# Reshaping a nanobody against a PAS domain

Our target was a PAS domain-containing protein from Actinomycetes. The site was a helical face with neighbouring loops and a strand.

The target sequence: MGVKDSYAVVVADTDGLIRSWDSGAERLLGHQAGAVVGQRLDVIVPDEYKEAHWTAFHALMATPATSTDTALDRGAVRLPVHCQDGSVRPLAVRLILLRDPWGSPAGAVALFSAAEAPAGADALPEL

The starting nanobody: QVQLVESGGGLVQAGGSLRLSCAASGSLSGFYVMGWYRQAPGKERELVAAIVTSGGGAYYADSVKGRFTISRDNAKNTVYLQMNSLKPEDTAVYYCAALRRGPYYLYWGQGTQVTVSS

Predicted starting complex, target first:
């Protein structure tokens, strides 16, 4: 019985700087934490998608403290992810808005998986 | 298919106001973020404002904060940019942009010219 490690977990702050990069992220995405912590999320976003990524990120980080909408966590989606080896892989991604104790945005968590959807689950939207 | 059509641009004196509209043919339920970009002659395109279509977040570039307001009307499949206290440096072609789930691809309108005279 081993520890389940099929997920990669990446945490970014409100400026989009990587603050946490777990062992799953090192295995799945290829970058070592020491190389990417403190860097912008750009390291995993393919060039042709960076404009779209930052548009969404900025809008979500502007969520007011009084909002009950968690638009980031609207279910998982399959996204092209740029890995350290230069490959672009479609991965299942779930994004969660982080809020501070007063409800204001504090960053985002992204969970990545290469796994297929569970039996009986709907297929993820893709680009 | 989806088309984004901008309207409301024109010529206005400094200090004036304009309201841009962006109407989507098809359903806005497929877009979770919409926004406005602008491009002045000889400059790179820049994000001006963006809104989460389900409500909540609205982002503004520092250069327009307090003067511009982005809003949406889901019943009309339309996003608006209210531009107040306009300055000559706001002169640009303004483009509506929309993002489906999966934040990596923007759909673009054709642009509408805004010219602010001093």
């Amino acid at each position: 019985m081993g520890v389940k490690d099929s997920y990669a977990v990446v945490v970014a702050d409100t400026d989009g700087l990587i603050r946490s990069w777990d062992s799953g992220a090192e295995r799945l995405l290829g970058h070592q934490a020491g190389a990417v912590v403190g860097q912008r999320l750009d390291v995993i976003v393919p060039d042709e998608y960076k404009e779209a990524h930052w548009t969404a990120f900025h809008a979500l980080m502007a969520t007011p403290a009084t909002s009950t909408d968690t638009a980031l966590d609207r279910g998982a989606v399959r996204l092209p992810v740029h890995c350290q080896d230069g490959s672009v892989r479609p991965l299942a991604v779930r994004l969660i808005l982080l809020r501070d104790p007063w409800g204001s945005p504090a960053g985002a968590v992204a969970l990545f998986s290469a796994a297929e959807a569970p039996a009986g689950a709907d297929a993820l939207p893709e680009l | 298919q989806v088309q984004l059509v901008e309207s409301g641009g024109g010529l206005v004196q400094a200090g004036g106001s304009l309201r841009l509209s962006c109407a989507a043919s098809g359903s806005l339920s497929g877009f979770y973020v919409m926004g406005w970009y602008r491009q002045a002659p000889g400059k790179e395109r820049e994000l001006v404002a963006a809104i989460v279509t389900s409500g909540g977040g609205a982002y503004y570039a520092d250069s327009v904060k307090g003067r511009f307001t982005i809003s949406r009307d889901n019943a009309k499949n339309t996003v608006y940019l209210q531009m107040n206290s306009l300055k000559p440096e706001d002169t640009a072609v303004y483009y509506c942009a929309a993002l489906r789930r999966g934040p990596y691809y923007l759909y673009w309108g054709q642009g509408t010219q805004v010219t602010v005279s001093s």

Numbering runs sequentially along each chain, without an antibody scheme. Every structure and binding outcome here was computed, not measured. Substitutions were always made in the binder, on the best sequence so far, our working design.

## G56M, Y59T and Y105F

We began with Gly56 grazing target Pro64, Tyr59 against His58, and Tyr105 brushing Tyr49 and Ala52. When introduced, these substitutions were predicted to impair binding. Met56 met Pro64, Thr59 added Ala59, and Phe105 lay against Ala52 and Thr55. But binder Leu106 and Trp108 left Glu51, perhaps outweighing those gains.

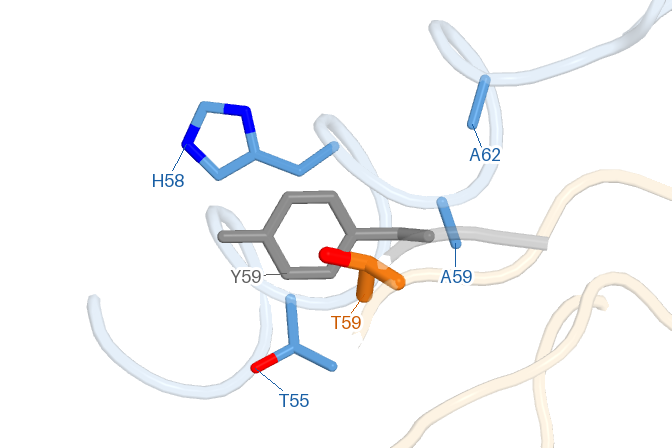
Y59T near target His58 and Ala59, with the old side chain gray, the new orange and target residues blue. In every panel, a dashed line is a polar contact in that particular model; some don't hold up in repeat predictions, and the text doesn't count them.

## L99F and P103L

Leu99 rested on target Ala52 and Ala56, while Pro103 had no lasting partner. The bottom line was poorer predicted binding. Leu103 reached His53, Ala56 and Leu95, but Phe99 traded Ala56 for Thr55, and binder Leu106 lost Glu51. The added bulk may have displaced neighbouring residues.

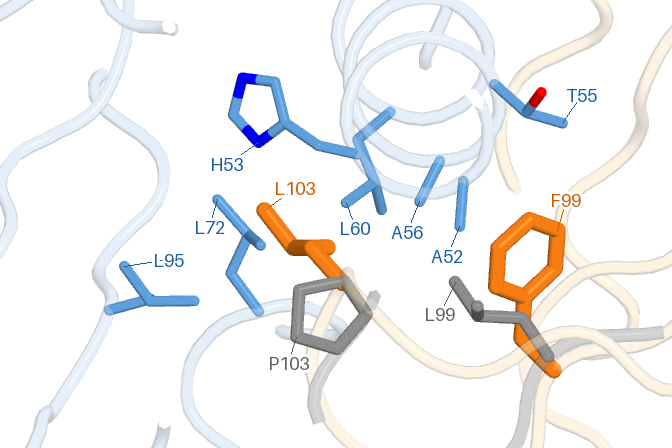
P103L and L99F near target Ala52, His53, Thr55 and Ala56.

## Y32R, G57R and Y59F

Tyr32 touched target Ala56, Gly57 skimmed the stretch around Ala62, and Tyr59 met His58. This variant showed far poorer predicted binding. Arg57 engaged Ala62 and Phe59 kept His58, but Arg32 only brushed Leu72 through Arg74. Replacing a ring with a positive charge near Arg74 was plausibly costly.

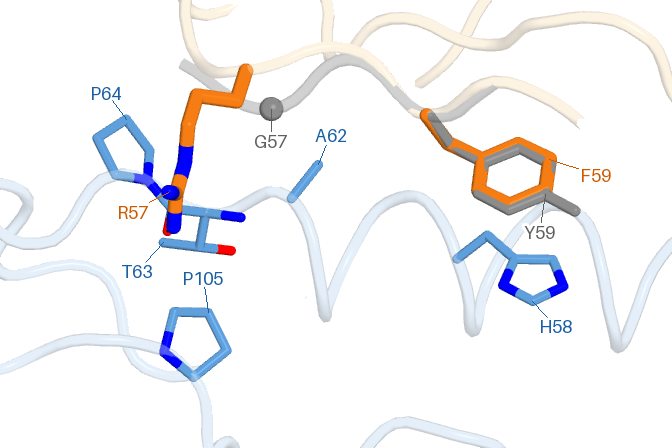
G57R and Y59F near target His58 and Ala62, with the old binder laid onto the new pose.

## A50Q, A58D and R101W

Ala50 grazed target Thr55 and Ala59, Ala58 grazed Ala62, and Arg101 hydrogen-bonded to the backbone of Arg74 and Gly75. With this variant, binding was expected to decrease sharply. The complex could not be modelled reliably, leaving no contacts to explain why.

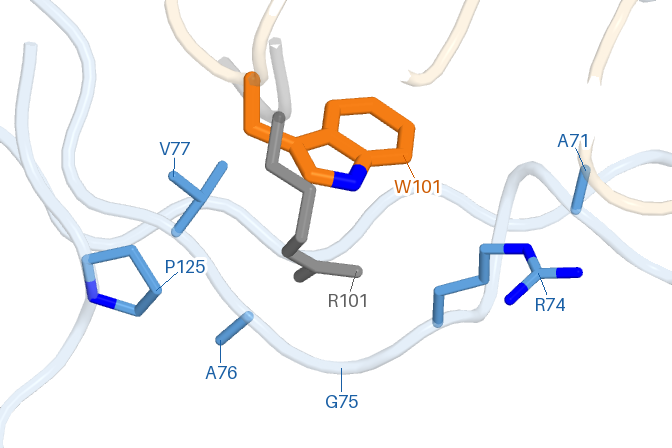
R101W near target Arg74 and Gly75, with the variant laid onto the earlier pose.

## P103E and Y104P

Pro103 had no stable contact, whereas Tyr104 spread across target Val45, Tyr49, His53, Leu79, Pro80 and Leu127. With both substitutions, predicted binding improved, and this became the working design. Glu103 found no partner, Pro104 kept only Tyr49 and Pro80, and binder Arg101 gained Val77. The contacts hardly explain the gain; proline may have favored a useful CDR3 shape.

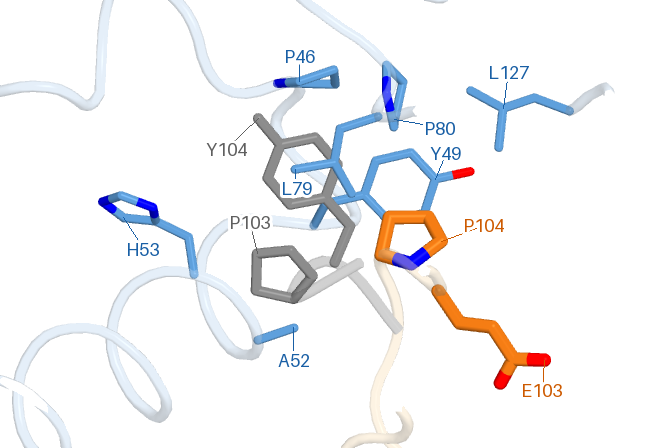
Y104P and P103E near target Tyr49 and Pro80.

## Y32F, G55A and G56D

Tyr32 now only brushed target Ala56, Gly55 was unengaged, and Gly56 grazed Pro64. When introduced, these substitutions improved predicted binding, and they were carried forward. Phe32 settled against Leu60, Leu72, Asp73 and Arg74, Ala55 skimmed Thr63, Ser67 and Leu72, and Asp56 met Pro64. Binder Ser54 also gained a hydrogen bond to the Ala71 backbone. Losing the hydroxyl may have let the ring sit among the leucines.

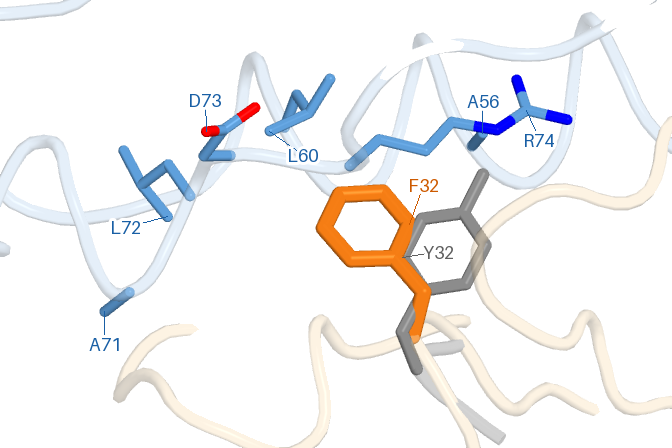
Y32F near target Leu60, Leu72, Asp73 and Arg74.

## D56E, A58G and R101K

Asp56 lay against target Pro64, Ala58 grazed Ala62, and Arg101 brushed Ala71, Asp73 and Arg74. The bottom line was essentially unchanged predicted binding, so the working design stayed. Glu56 kept Pro64, while Gly58 and Lys101 remained peripheral. Preserving both charges probably limited the disturbance.

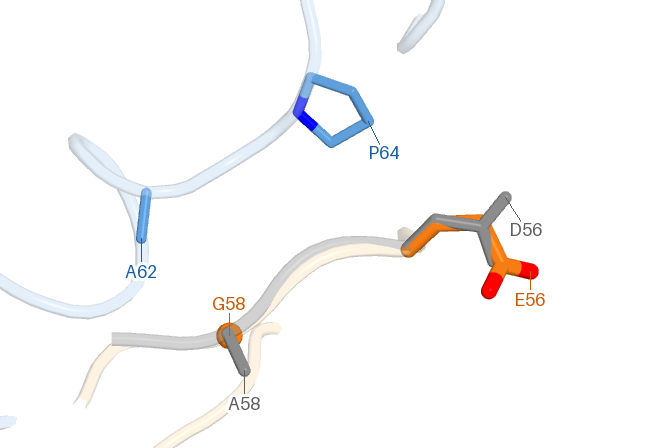
D56E and A58G near target Pro64 and Ala62.

## T53V, R100G and G102L

Thr53 and Arg100 had no consistent partners, and Gly102 skimmed target Arg74, Ala76 through Arg78, and Pro125. This variant showed better predicted binding and became the working design. Val53 stayed unengaged, Leu102 met Pro125, and the backbones of Gly100 and Arg101 hydrogen-bonded to Arg74. Glycine's flexibility, or removing a positive charge, may have helped CDR3 approach that arginine.

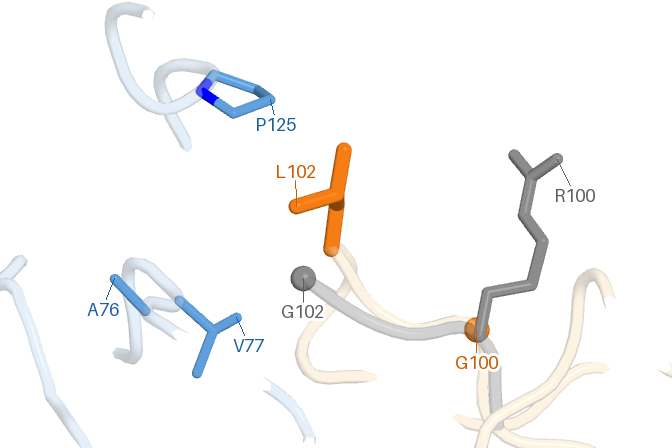
G102L and R100G near target Ala76, Val77 and Pro125.

## A55I and L99F

Ala55 lightly touched target Thr63, Ser67, Ala71 and Leu72, and Leu99 now leaned on Arg74. With this variant, binding was expected to fall steeply. Ile55 pressed on Thr63 and Leu72, and Phe99 added Ala52. But binder Val52 lost Thr63 and Leu72, and Phe32 lost Leu60, suggesting that the larger side chains crowded their neighbours.

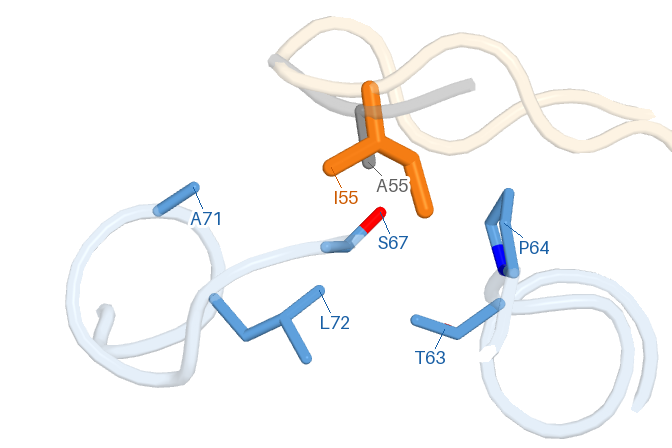
A55I near target Thr63 and Leu72.

## V52P, D56Y and L99Y

Val52 nestled among target Ala59, Leu60, Thr63 and Leu72, Asp56 met Pro64, and Leu99 met Arg74. With these substitutions, predicted binding weakened greatly. Tyr99 added Ala52, Ala56 and a hydrogen bond to Arg74, but Pro52 and Tyr56 barely reached the target. Those additions apparently could not replace CDR2's lost packing.

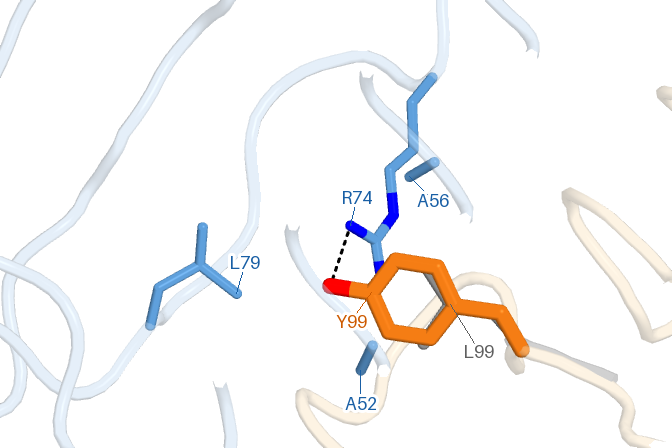
L99Y near target Ala52, Ala56 and Arg74.

## F32E, G57M and L99E

Phe32 covered target Ala56, Leu60 and Arg74, Gly57 grazed Ala62 and Pro64, and Leu99 touched Arg74. When introduced, these substitutions severely impaired predicted binding. Glu32 formed a salt bridge with Arg74, Met57 reached Thr63 and Pro64, and Glu99 lay against Ala52 and Ala56. Binder Val52 and Ser54 lost contacts, and placing charges against nonpolar surface probably cost more than the salt bridge returned.

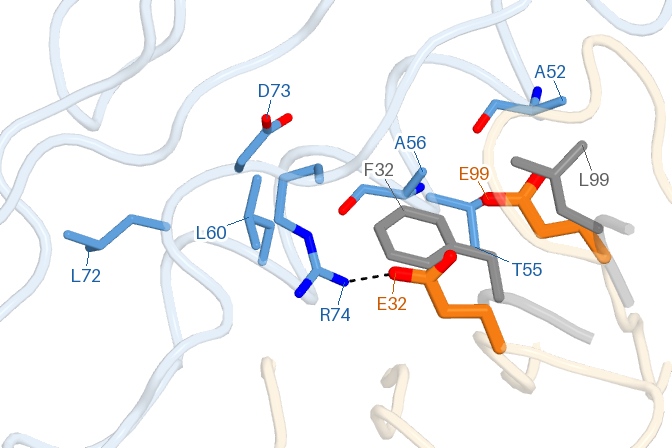
F32E and L99E near target Ala52, Ala56 and Arg74.

## F32E, P104W and Y105V

Phe32 started as before, Pro104 touched target Tyr49, Pro80 and Leu127, and Tyr105 touched Tyr49. The bottom line was much poorer predicted binding. Glu32 again paired with Arg74, Trp104 lay on Leu79 and Leu127, and Val105 disengaged. Both substituted CDR3 positions thus left Tyr49, which may have compounded the loss of the Phe32 ring.

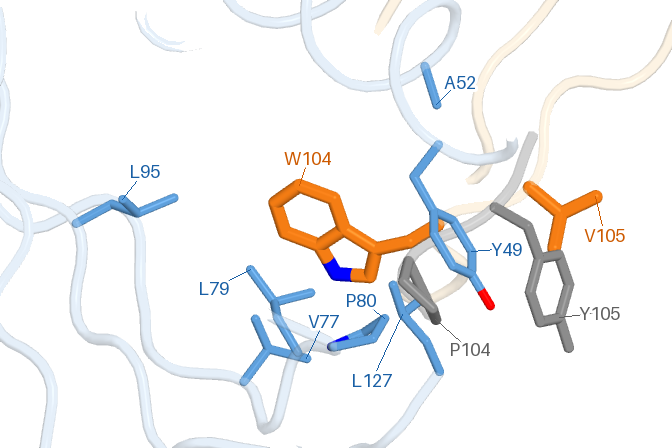
P104W and Y105V near target Tyr49, Leu79 and Leu127.

## V52A, R101S and E103Y

Val52 sat among target Ala59, Leu60, Thr63 and Leu72. Arg101 hydrogen-bonded to the Asp73 backbone, and its own backbone, like that of Glu103, bonded to Arg74. This variant showed far poorer predicted binding. The Arg74 bonds survived and Tyr103 gained Pro125, but Ser101 lost Asp73 and Ala52 only grazed Ala59. Alanine was probably too small to fill valine's place.

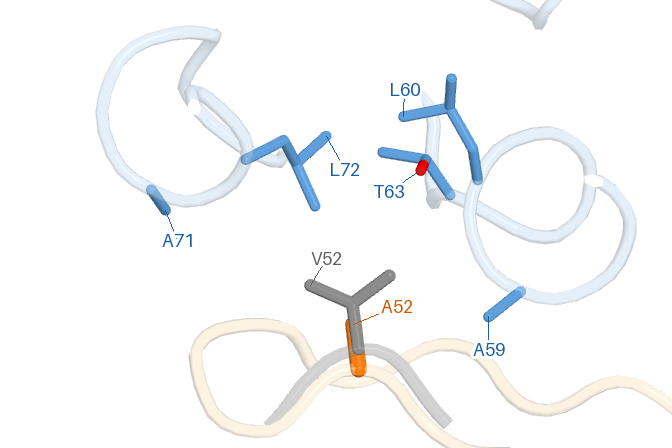
V52A near target Ala59, Leu60, Thr63 and Leu72.

## Y59R and L106F

Tyr59 rested on target His58, and Leu106 on Glu51 and Ala52. With this variant, binding was expected to decrease sharply. No trustworthy binding arrangement emerged, so the cause remained unclear.

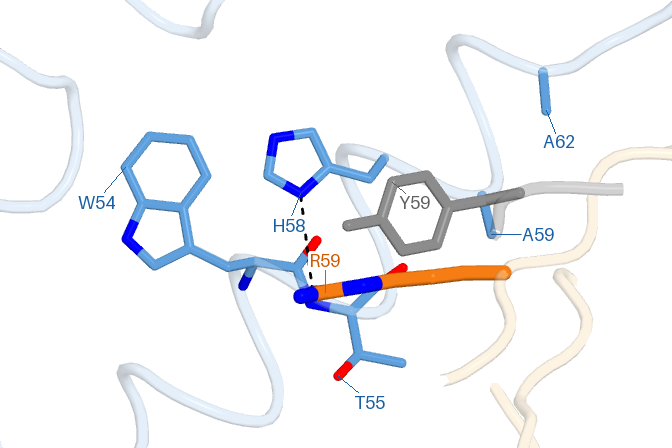
Y59R near target His58.

## A50M, G57F and Y105L

Ala50 brushed target Thr55 and Ala59, Gly57 brushed Ala62 and Pro64, and Tyr105 met Tyr49. With these substitutions, predicted binding weakened greatly. Met50 pressed against Thr55, His58 and Ala59, Phe57 against Ala62 through Pro64 and Leu72, and Leu105 kept Tyr49. But the binder shifted, losing contacts with Leu60, Ala56 and Glu51, as though the bulk had wedged it aside.

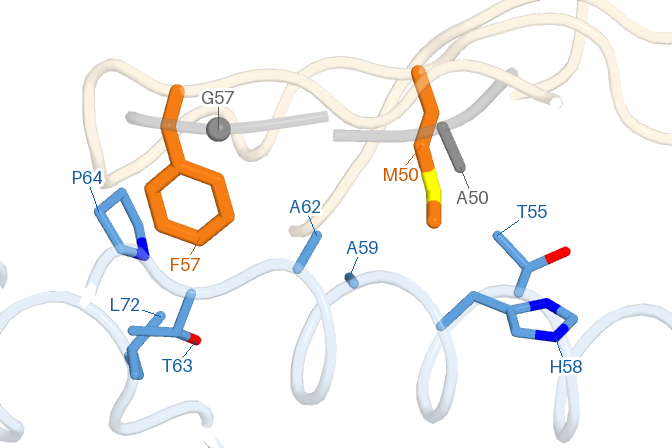
G57F and A50M near target Thr55, His58, Ala62 and Pro64.

## What this target wants

The best design combined Y32F, T53V, G55A, G56D, R100G, G102L, P103E and Y104P. Its interface was confidently modelled, and its predicted binding was far better than at the start.

The final sequence: QVQLVESGGGLVQAGGSLRLSCAASGSLSGFFVMGWYRQAPGKERELVAAIVVSADGAYYADSVKGRFTISRDNAKNTVYLQMNSLKPEDTAVYYCAALGRLEPYLYWGQGTQVTVSS

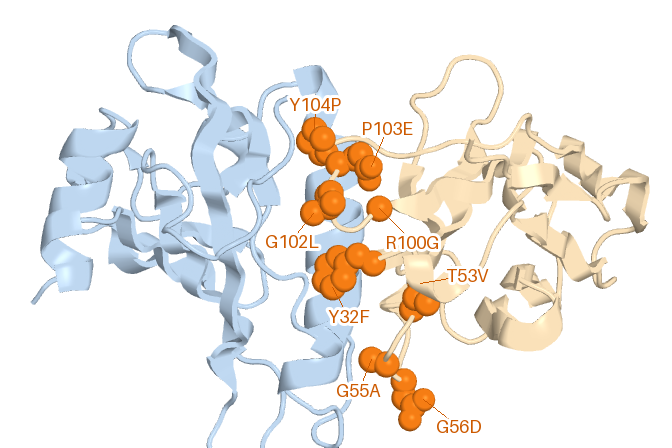
The final complex, with the target pale blue, the binder pale orange and substituted side chains as orange spheres.

Substitutions always came in groups, so each positional lesson is an inference. The predictions favored nonpolar binder residues around target Leu60: phenylalanine at 32 and valine at 52, with Ser54 bonding to the Ala71 backbone and an acidic residue at 56 beside Pro64.

In CDR3, they favored backbone hydrogen bonds to target Arg74 from Gly100, a basic residue at 101 and Glu103. Around these, Leu99 met Arg74, Leu102 met Pro125, and Pro104 and Tyr105 met Tyr49. Target Glu51 stayed paired with binder Arg45 and flanked by Tyr37, Leu106 and Trp108, while Tyr59 covered His58.

The predictions disfavored variants with charge at 32, bulk at 50, 55 or 57, or replacements for Val52, Tyr59, Leu99 or Tyr105. Above all, they disfavored new contacts bought by dislodging existing ones.